Engineer: What is the target?

Analyst: It is PqqD from Pseudomonadota, a peptide chaperone in pyrroloquinoline quinone biosynthesis. The site spans an acidic helical face bearing Asp84, Glu87 and Asp91, nonpolar residues such as Phe73 and Phe88, and a strand leading into a loop around Ser46.

Engineer: The target sequence is: MDNESSAPDQPTLHRAFHVNSHYRLQWEEAQQCHVLLYPEGMVRLSATATEILQRCLEPVTLSALVTRLCAAFADAPADVIAQDVEEFVADALQQGWLVDAG

The starting antibody Fv is: VH: QVQLKESGPGLVAPSQSLSITCTVSGFSLTSYRVNWIRQPPGKGLEWLGMILKRGVAHYNSALKSRLSITKDNSKSQVFLKMNSLQTDDTARYYCARLPDRFIIPDNSAYWGQGTLVTVSA VL: DIQMTQTTSSLSASLGDRVTISCRASHDIRNNLNWYQQKPDGTLKLLIYYASNLYSGVPSRFSGSGSGTDYSLTISNLEQEDVATYFCQQDVTSLLTFGGGTKLEIK

The two are predicted to dock like this:
Amino acid sequence: MDNESSAPDQPTLHRAFHVNSHYRLQWEEAQQCHVLLYPEGMVRLSATATEILQRCLEPVTLSALVTRLCAAFADAPADVIAQDVEEFVADALQQGWLVDAG
Amino acid sequence: QVQLKESGPGLVAPSQSLSITCTVSGFSLTSYRVNWIRQPPGKGLEWLGMILKRGVAHYNSALKSRLSITKDNSKSQVFLKMNSLQTDDTARYYCARLPDRFIIPDNSAYWGQGTLVTVSA
Amino acid sequence: DIQMTQTTSSLSASLGDRVTISCRASHDIRNNLNWYQQKPDGTLKLLIYYASNLYSGVPSRFSGSGSGTDYSLTISNLEQEDVATYFCQQDVTSLLTFGGGTKLEIK
């Protein structure tokens, strides 16, 4: 059970993160979607990615973010939402769209 | 070129388990989710579940107790297991990469050709 | 779970007609709705994503519309190649659901 777990420590479960100031979240009329705008271009966003990132404009913890999104997506089980959001946030941190507030 | 291909047993006896492998190419399983869908002959499409990039799976609630979806990223394979098969589980089983609102940008769909599974005594 | 209903299971129309296929969700799906075409040989293709966006390579005679719980696929100027079954599918959550399908035939 405790042996060779290669899962990283999760000491940051309550750490806050926010949208990287390198990007600006805005509606792009030509694209008919929200984008993350940066000096070299833009990243087109899905509606769900927009809803998540809009809640990350100010510092937020993963647990608070999941709670808010569960209220917004009441028709899905909370554990499904948590797993989806956790996956998105991990990707966004890796891509540099989100950064630790810290 | 994105491709998905299902490989399954063809014929399965009632009460036995089904195992199907989806082999993908042209994309990494660490970057995209993969869905399983089935279609009984002459009927509509039924979503069975999906496997997320990190290996967690979501399942159709009506079938969850009988389903297991797993994957091996290094082999580019996704696995569907379904227990306690009955004749009404006869269907063409597909794996597919569908539009995914958690992957940016992704407005595409790619379907495997499907594999027919017949459940018969 | 979110149920998707395509009330019309079979539809017959003439070449050149304008055809509308309806899809109703049990809950507000906020335009998270895709349309698929299944040709008689079983081949599945995406037509419309996010309720109204035409997928690349799909003829412009296909269009999607709707909001909330009510959505439609419209085929203008019906052609023989449009004989197929059409499915709606919601992805407002990661627990996906398909409608029952609408089979389109040319009379």

Analyst: I mark antibody residues HC or LC, for heavy or light chain, and number each chain sequentially. Unmarked residues belong to the target. All structures and changes in binding here are computed, and none is measured.

Engineer: What does HC H58N + HC R101P + LC T93F do?

Analyst: It is predicted to boost binding and becomes the parent sequence. LC Thr93 touched only Ala76, whereas phenylalanine also reaches Thr48, Phe73, Ile81 and Asp84. HC Asn58 hydrogen-bonds to Gln83, where histidine bonded to Asp84. HC Pro101 gives up arginine's contacts with Thr48 but keeps the backbone bond to Ser46, and neighbouring HC Phe102 gains its own. Proline may steady the CDR-H3 loop, though no substitution can take sole credit.

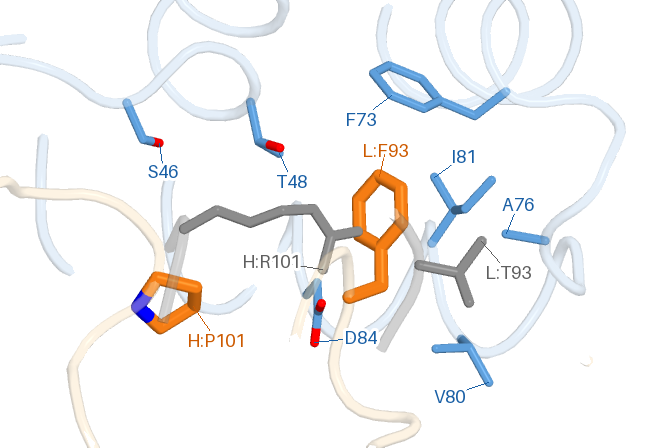
LC T93F and HC R101P near target Ser46, Thr48 and Phe73, with old side chains gray, new ones orange and target residues blue. Throughout, dashed lines are the polar contacts of just the one model drawn; the text counts only contacts that most of the models share.

Engineer: What about HC L52V + LC L95I?

Analyst: This variant is predicted to bind much more weakly, so the parent sequence stays. The shorter HC Val52 only grazes Gln83 and Glu87, and LC Ile95 keeps Val80 but loses Pro77. HC Arg33 also loses its salt bridges to Asp84 and Glu87, and HC Phe102 its backbone pairing with Ser46, suggesting a wider shift in fit.

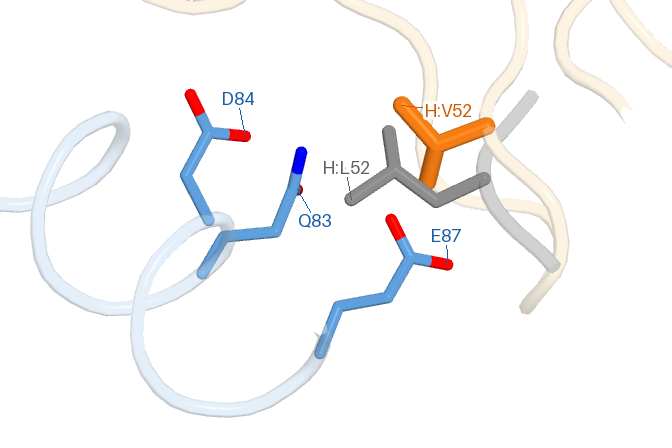
HC L52V beside target Gln83, Asp84 and Glu87.

Engineer: And HC R54Y + HC F102L + LC S94M?

Analyst: The predicted effect is strongly negative. HC Tyr54 trades a salt bridge with Glu86 for new contacts, including a hydrogen bond to Asp91. In CDR-H3, HC Leu102 loses Ile52 and the bonds to Ser46. LC Met94 merely rests against Asp84, where serine made hydrogen bonds, and a nonpolar side chain is probably a poor partner for that carboxylate.

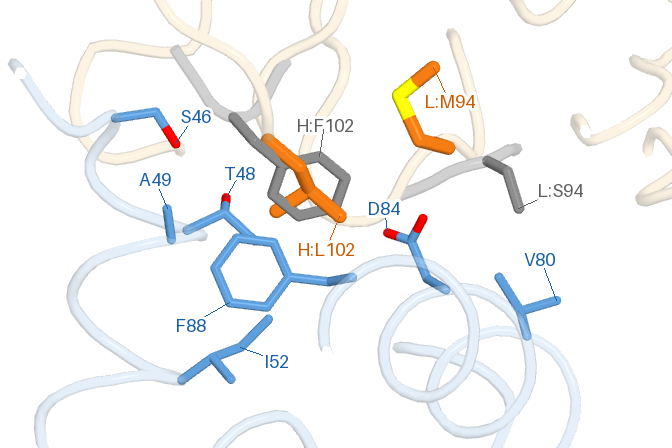
HC F102L and LC S94M among target Ser46, Ile52, Asp84 and Phe88.

Engineer: How does HC V56T + LC R30F + LC L95P fare?

Analyst: It is predicted to diminish binding sharply. HC Thr56 has less hold on Gln83 than valine had. LC Phe30 still meets Ala47 and Phe73 but cannot make arginine's salt bridge to Glu51. LC Pro95 keeps Pro77 and loses Val80, so leucine's ability to span that nonpolar pair may matter.

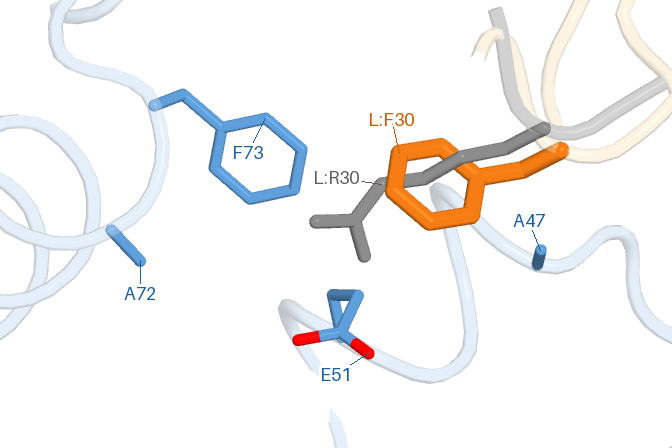
LC R30F near target Ala47, Glu51 and Phe73.

Engineer: What happens with HC F102L + HC I103S + LC Y50K?

Analyst: The variant is predicted to bind more weakly. HC Leu102 again loses Ile52 and the Ser46 bonds. HC Ser103 gives up isoleucine's light contact with Val43, Arg44 and Trp97. LC Lys50 only brushes Ser46, whereas tyrosine lay against it and hydrogen-bonded to the Ala47 backbone. Together they seem to loosen the grip on this stretch.

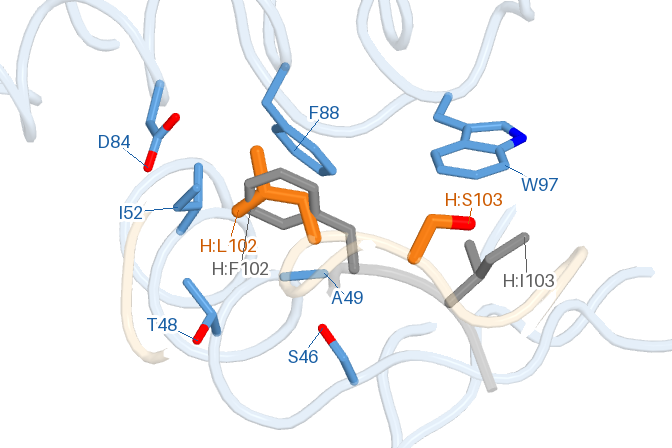
HC F102L and HC I103S near target Ser46, Ile52, Phe88 and Trp97.

Engineer: And HC P105N + LC R30Y?

Analyst: This pair is predicted to bind more tightly, making it the new parent sequence. HC Pro105 simply touched Arg44. Asparagine keeps that contact and adds hydrogen bonds to the backbone of Met42 and Arg44, plausibly because its amide suits an exposed strand edge. HC Ile103 settles against Val43 as well. In CDR-L1, LC Tyr30 gives up the Glu51 salt bridge and lies against Thr48 and Phe73. Either substitution could supply the gain.

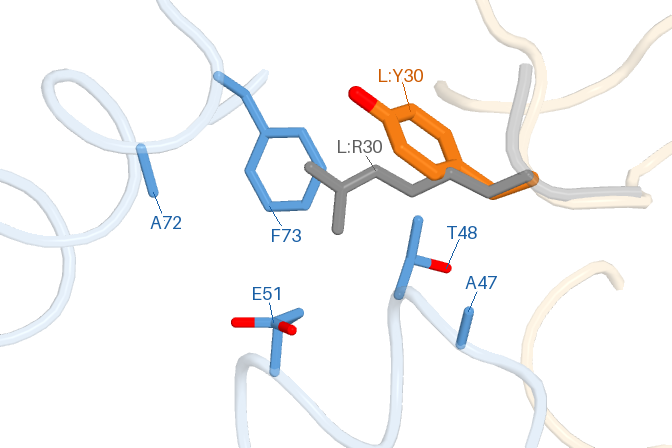
LC R30Y near target Thr48, Glu51 and Phe73.

Engineer: What of HC F102M + LC Y30P + LC N32S?

Analyst: Predicted binding is essentially unchanged, so the parent sequence stands. HC Met102 preserves the Ser46 bonds and phenylalanine's contacts with Thr48, Ala49, Ile52 and Phe88, suggesting that reach matters more than aromaticity. LC Pro30 swaps Thr48 and Phe73 for Ala47, and LC Ser32 drops an already faint contact. LC Tyr30 therefore looks dispensable.

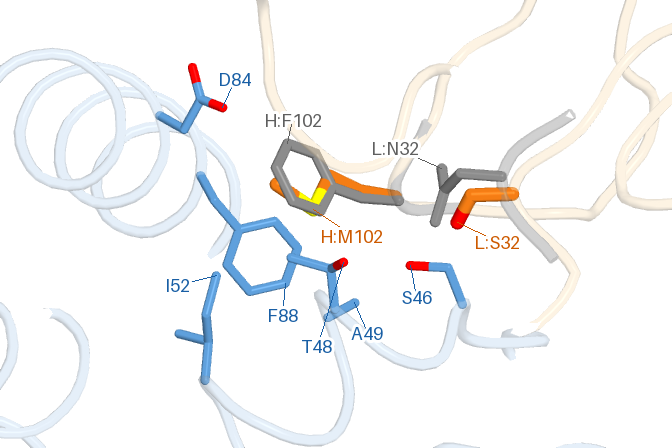
HC F102M and LC N32S near target Ser46, Thr48, Ile52 and Phe88.

Engineer: What does HC I103S + HC I104S + LC L95Y give?

Analyst: A large negative effect is predicted. HC Ser103 loses Val43 and Trp97. HC Ser104 still bonds to Arg44 but loses Cys33, Leu45 and Ser46, and the HC Phe102 bonds to Ser46 disappear. Serine is probably too small and polar to cover this largely hydrophobic surface. LC Tyr95 also loses Pro77, so the blame may be shared.

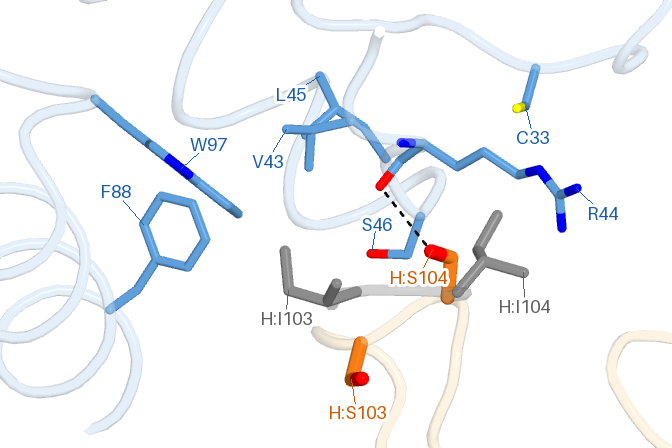
HC I104S and HC I103S by target Cys33, Val43, Leu45 and Trp97.

Engineer: How about HC Y32N + HC N58H + LC L96I?

Analyst: Binding is predicted to stay about the same. HC position 32 and LC position 96 make no lasting contact before or after. HC His58 replaces asparagine's hydrogen bond to Gln83 with packing against Val80 and Gln83, apparently an even trade.

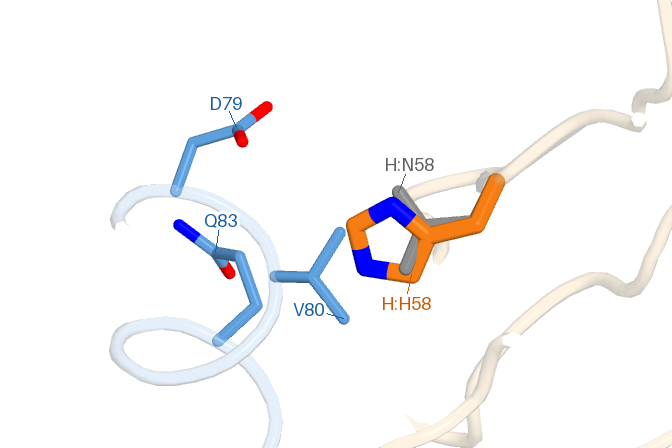
HC N58H beside target Val80 and Gln83.

Engineer: And HC R54Y + HC I104P + LC H27D?

Analyst: These substitutions are predicted to diminish binding. HC Tyr54 leaves Ala90 for Glu87 and a hydrogen bond to Asp91. HC Pro104 shifts to Val43 and Trp97 and, having no backbone NH to donate, loses isoleucine's pairing with Arg44. The HC Phe102 bonds to Ser46 go too. LC Asp27 puts a negative charge beside Asp75, where histidine sat, which probably adds repulsion.

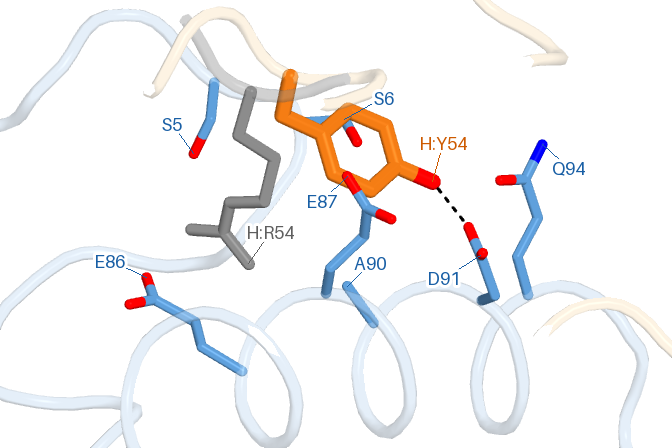
HC R54Y near target Glu87, Ala90 and Asp91.

Engineer: What about HC R33K + HC L52S?

Analyst: The predicted effect is neutral. HC Lys33 gives up the salt bridges to Asp84 and Glu87, and HC Ser52 loses most of leucine's contact with Gln83 and Glu87. The contacts do not explain why this costs so little. It does suggest that the earlier drop with HC L52V + LC L95I owes more to LC position 95.

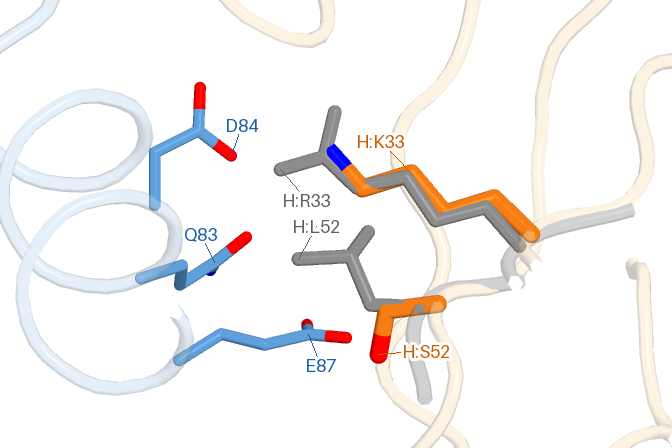
HC R33K and HC L52S facing target Gln83, Asp84 and Glu87.

Engineer: How does HC N105D + LC F93T compare?

Analyst: It is predicted to bind about as well as the parent sequence. HC Asp105 loses the bond to Met42, keeps the one to the Arg44 backbone and adds a salt bridge with Arg44. LC Thr93 loses Phe73 and Ile81 and only skims Ala76, Val80 and Asp84. Either the effects cancel or both are small.

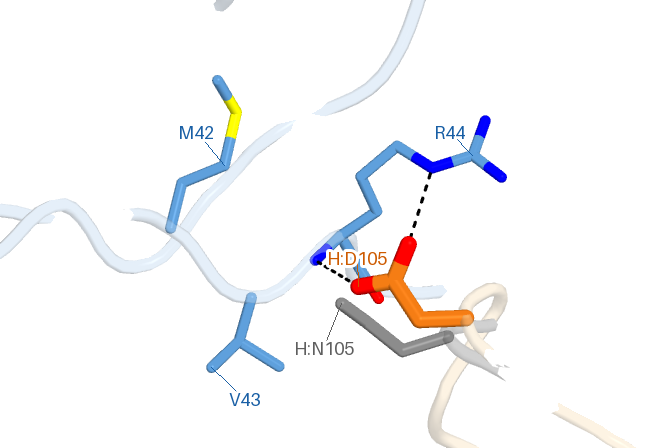
HC N105D beside target Met42, Val43 and Arg44.

Engineer: And HC I103M + LC F93M?

Analyst: Here the predicted effect is negative. HC Met103 still touches Val43 and Trp97, but nearby HC Asn105 loses its bond to Met42. LC Met93 keeps Phe73 and Asp84, gains Thr48 and loses Ala76 and Ile81. Since similar losses were tolerated with HC N105D + LC F93T, the contacts offer no clear cause. Isoleucine's branched shape may support the loop better.

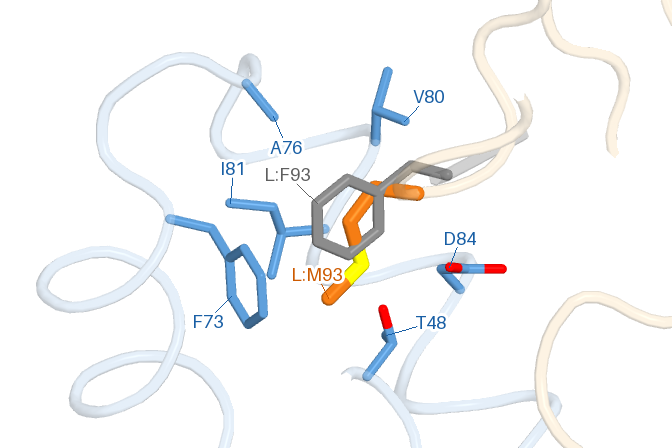
LC F93M among target Thr48, Phe73, Ala76, Ile81 and Asp84.

Engineer: What happens with HC N58H + HC N105D?

Analyst: No real change in binding is predicted. HC His58 keeps a hydrogen bond to Gln83 and adds contact with Val80, while HC Asp105 again trades the Met42 bond for a salt bridge to Arg44. With LC Phe93 retained, aspartate shows no evident advantage over asparagine.

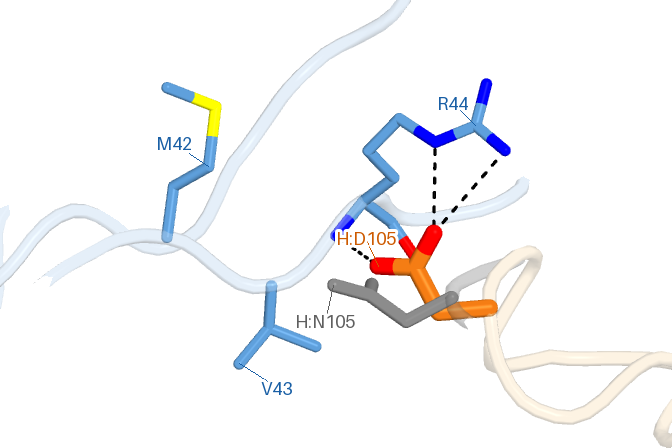
HC N105D next to target Met42 and Arg44.

Engineer: What about HC I103L + HC N105L + LC Y50R?

Analyst: Much weaker binding is predicted. HC Leu103 comes away from Val43 and Trp97. HC Leu105, whose side chain cannot hydrogen-bond, leaves Met42 and Arg44. LC Arg50 loses tyrosine's hold on Ser46 and Ala47 and brings a positive charge near Arg44. HC Phe102 also loses its Ser46 bonds, so CDR-H3 appears to be peeling away.

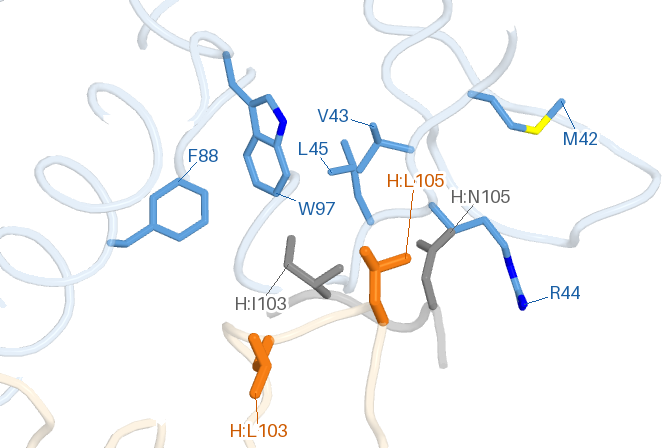
HC I103L and HC N105L near target Met42, Val43, Arg44 and Trp97.

Engineer: And HC N58H + HC N105D + LC F93T?

Analyst: Predicted binding holds roughly level. HC His58 lies against Val80 and Gln83 without the hydrogen bond, HC Asp105 forms its Arg44 salt bridge, and LC Thr93 retains only faint contacts. Restoring the starting residues at HC 58 and LC 93 costs little here, hinting that HC R101P matters most in the first variant, though it is never tested alone.

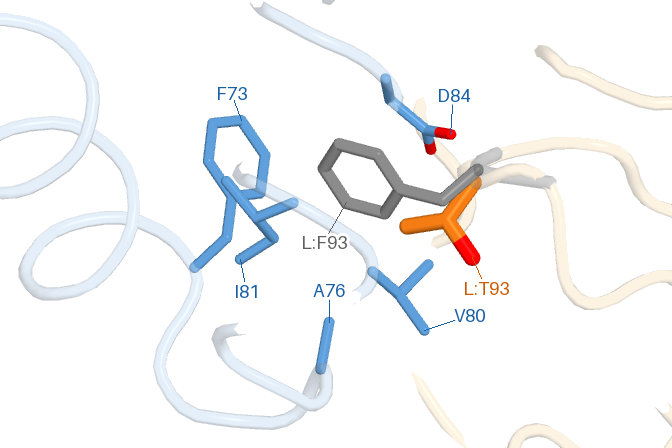
LC F93T near target Phe73, Ala76, Ile81 and Asp84.

Engineer: Which design comes out best overall?

Analyst: The parent sequence carrying HC H58N + HC R101P + HC P105N + LC R30Y + LC T93F. It is predicted to bind much more tightly than the start, with a confidently modelled interface.

Its sequence is: VH: QVQLKESGPGLVAPSQSLSITCTVSGFSLTSYRVNWIRQPPGKGLEWLGMILKRGVANYNSALKSRLSITKDNSKSQVFLKMNSLQTDDTARYYCARLPDPFIINDNSAYWGQGTLVTVSA VL: DIQMTQTTSSLSASLGDRVTISCRASHDIYNNLNWYQQKPDGTLKLLIYYASNLYSGVPSRFSGSGSGTDYSLTISNLEQEDVATYFCQQDVFSLLTFGGGTKLEIK

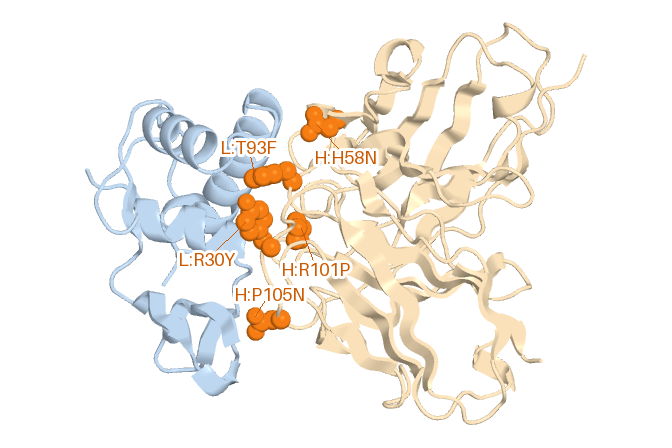
The whole final complex, with the target pale blue, the binder pale orange and side chains that differ from the start as orange spheres.

Engineer: So what does this target want from a binder?

Analyst: Because substitutions come in groups, each preference is an inference. The predictions chiefly favor a CDR-H3 loop bonded to the target backbone from Met42 to Ser46. That means proline at HC 101, phenylalanine or methionine at HC 102 reaching Ile52 and Phe88, isoleucines at HC 103 and 104 covering Val43, Trp97, Cys33 and Leu45, and asparagine or aspartate at HC 105 beside Arg44.

They also favor LC Leu95 spanning Pro77 and Val80, LC Ser94 bonding to Asp84, and LC Tyr50 against Ser46 and Ala47. HC 33, 52 and 58 and LC 30 and 93 accept some alternatives. The predictions argue against replacing the CDR-H3 isoleucines or LC Leu95, disturbing the backbone bonds to Ser46, or placing like charges beside Arg44 or Asp75.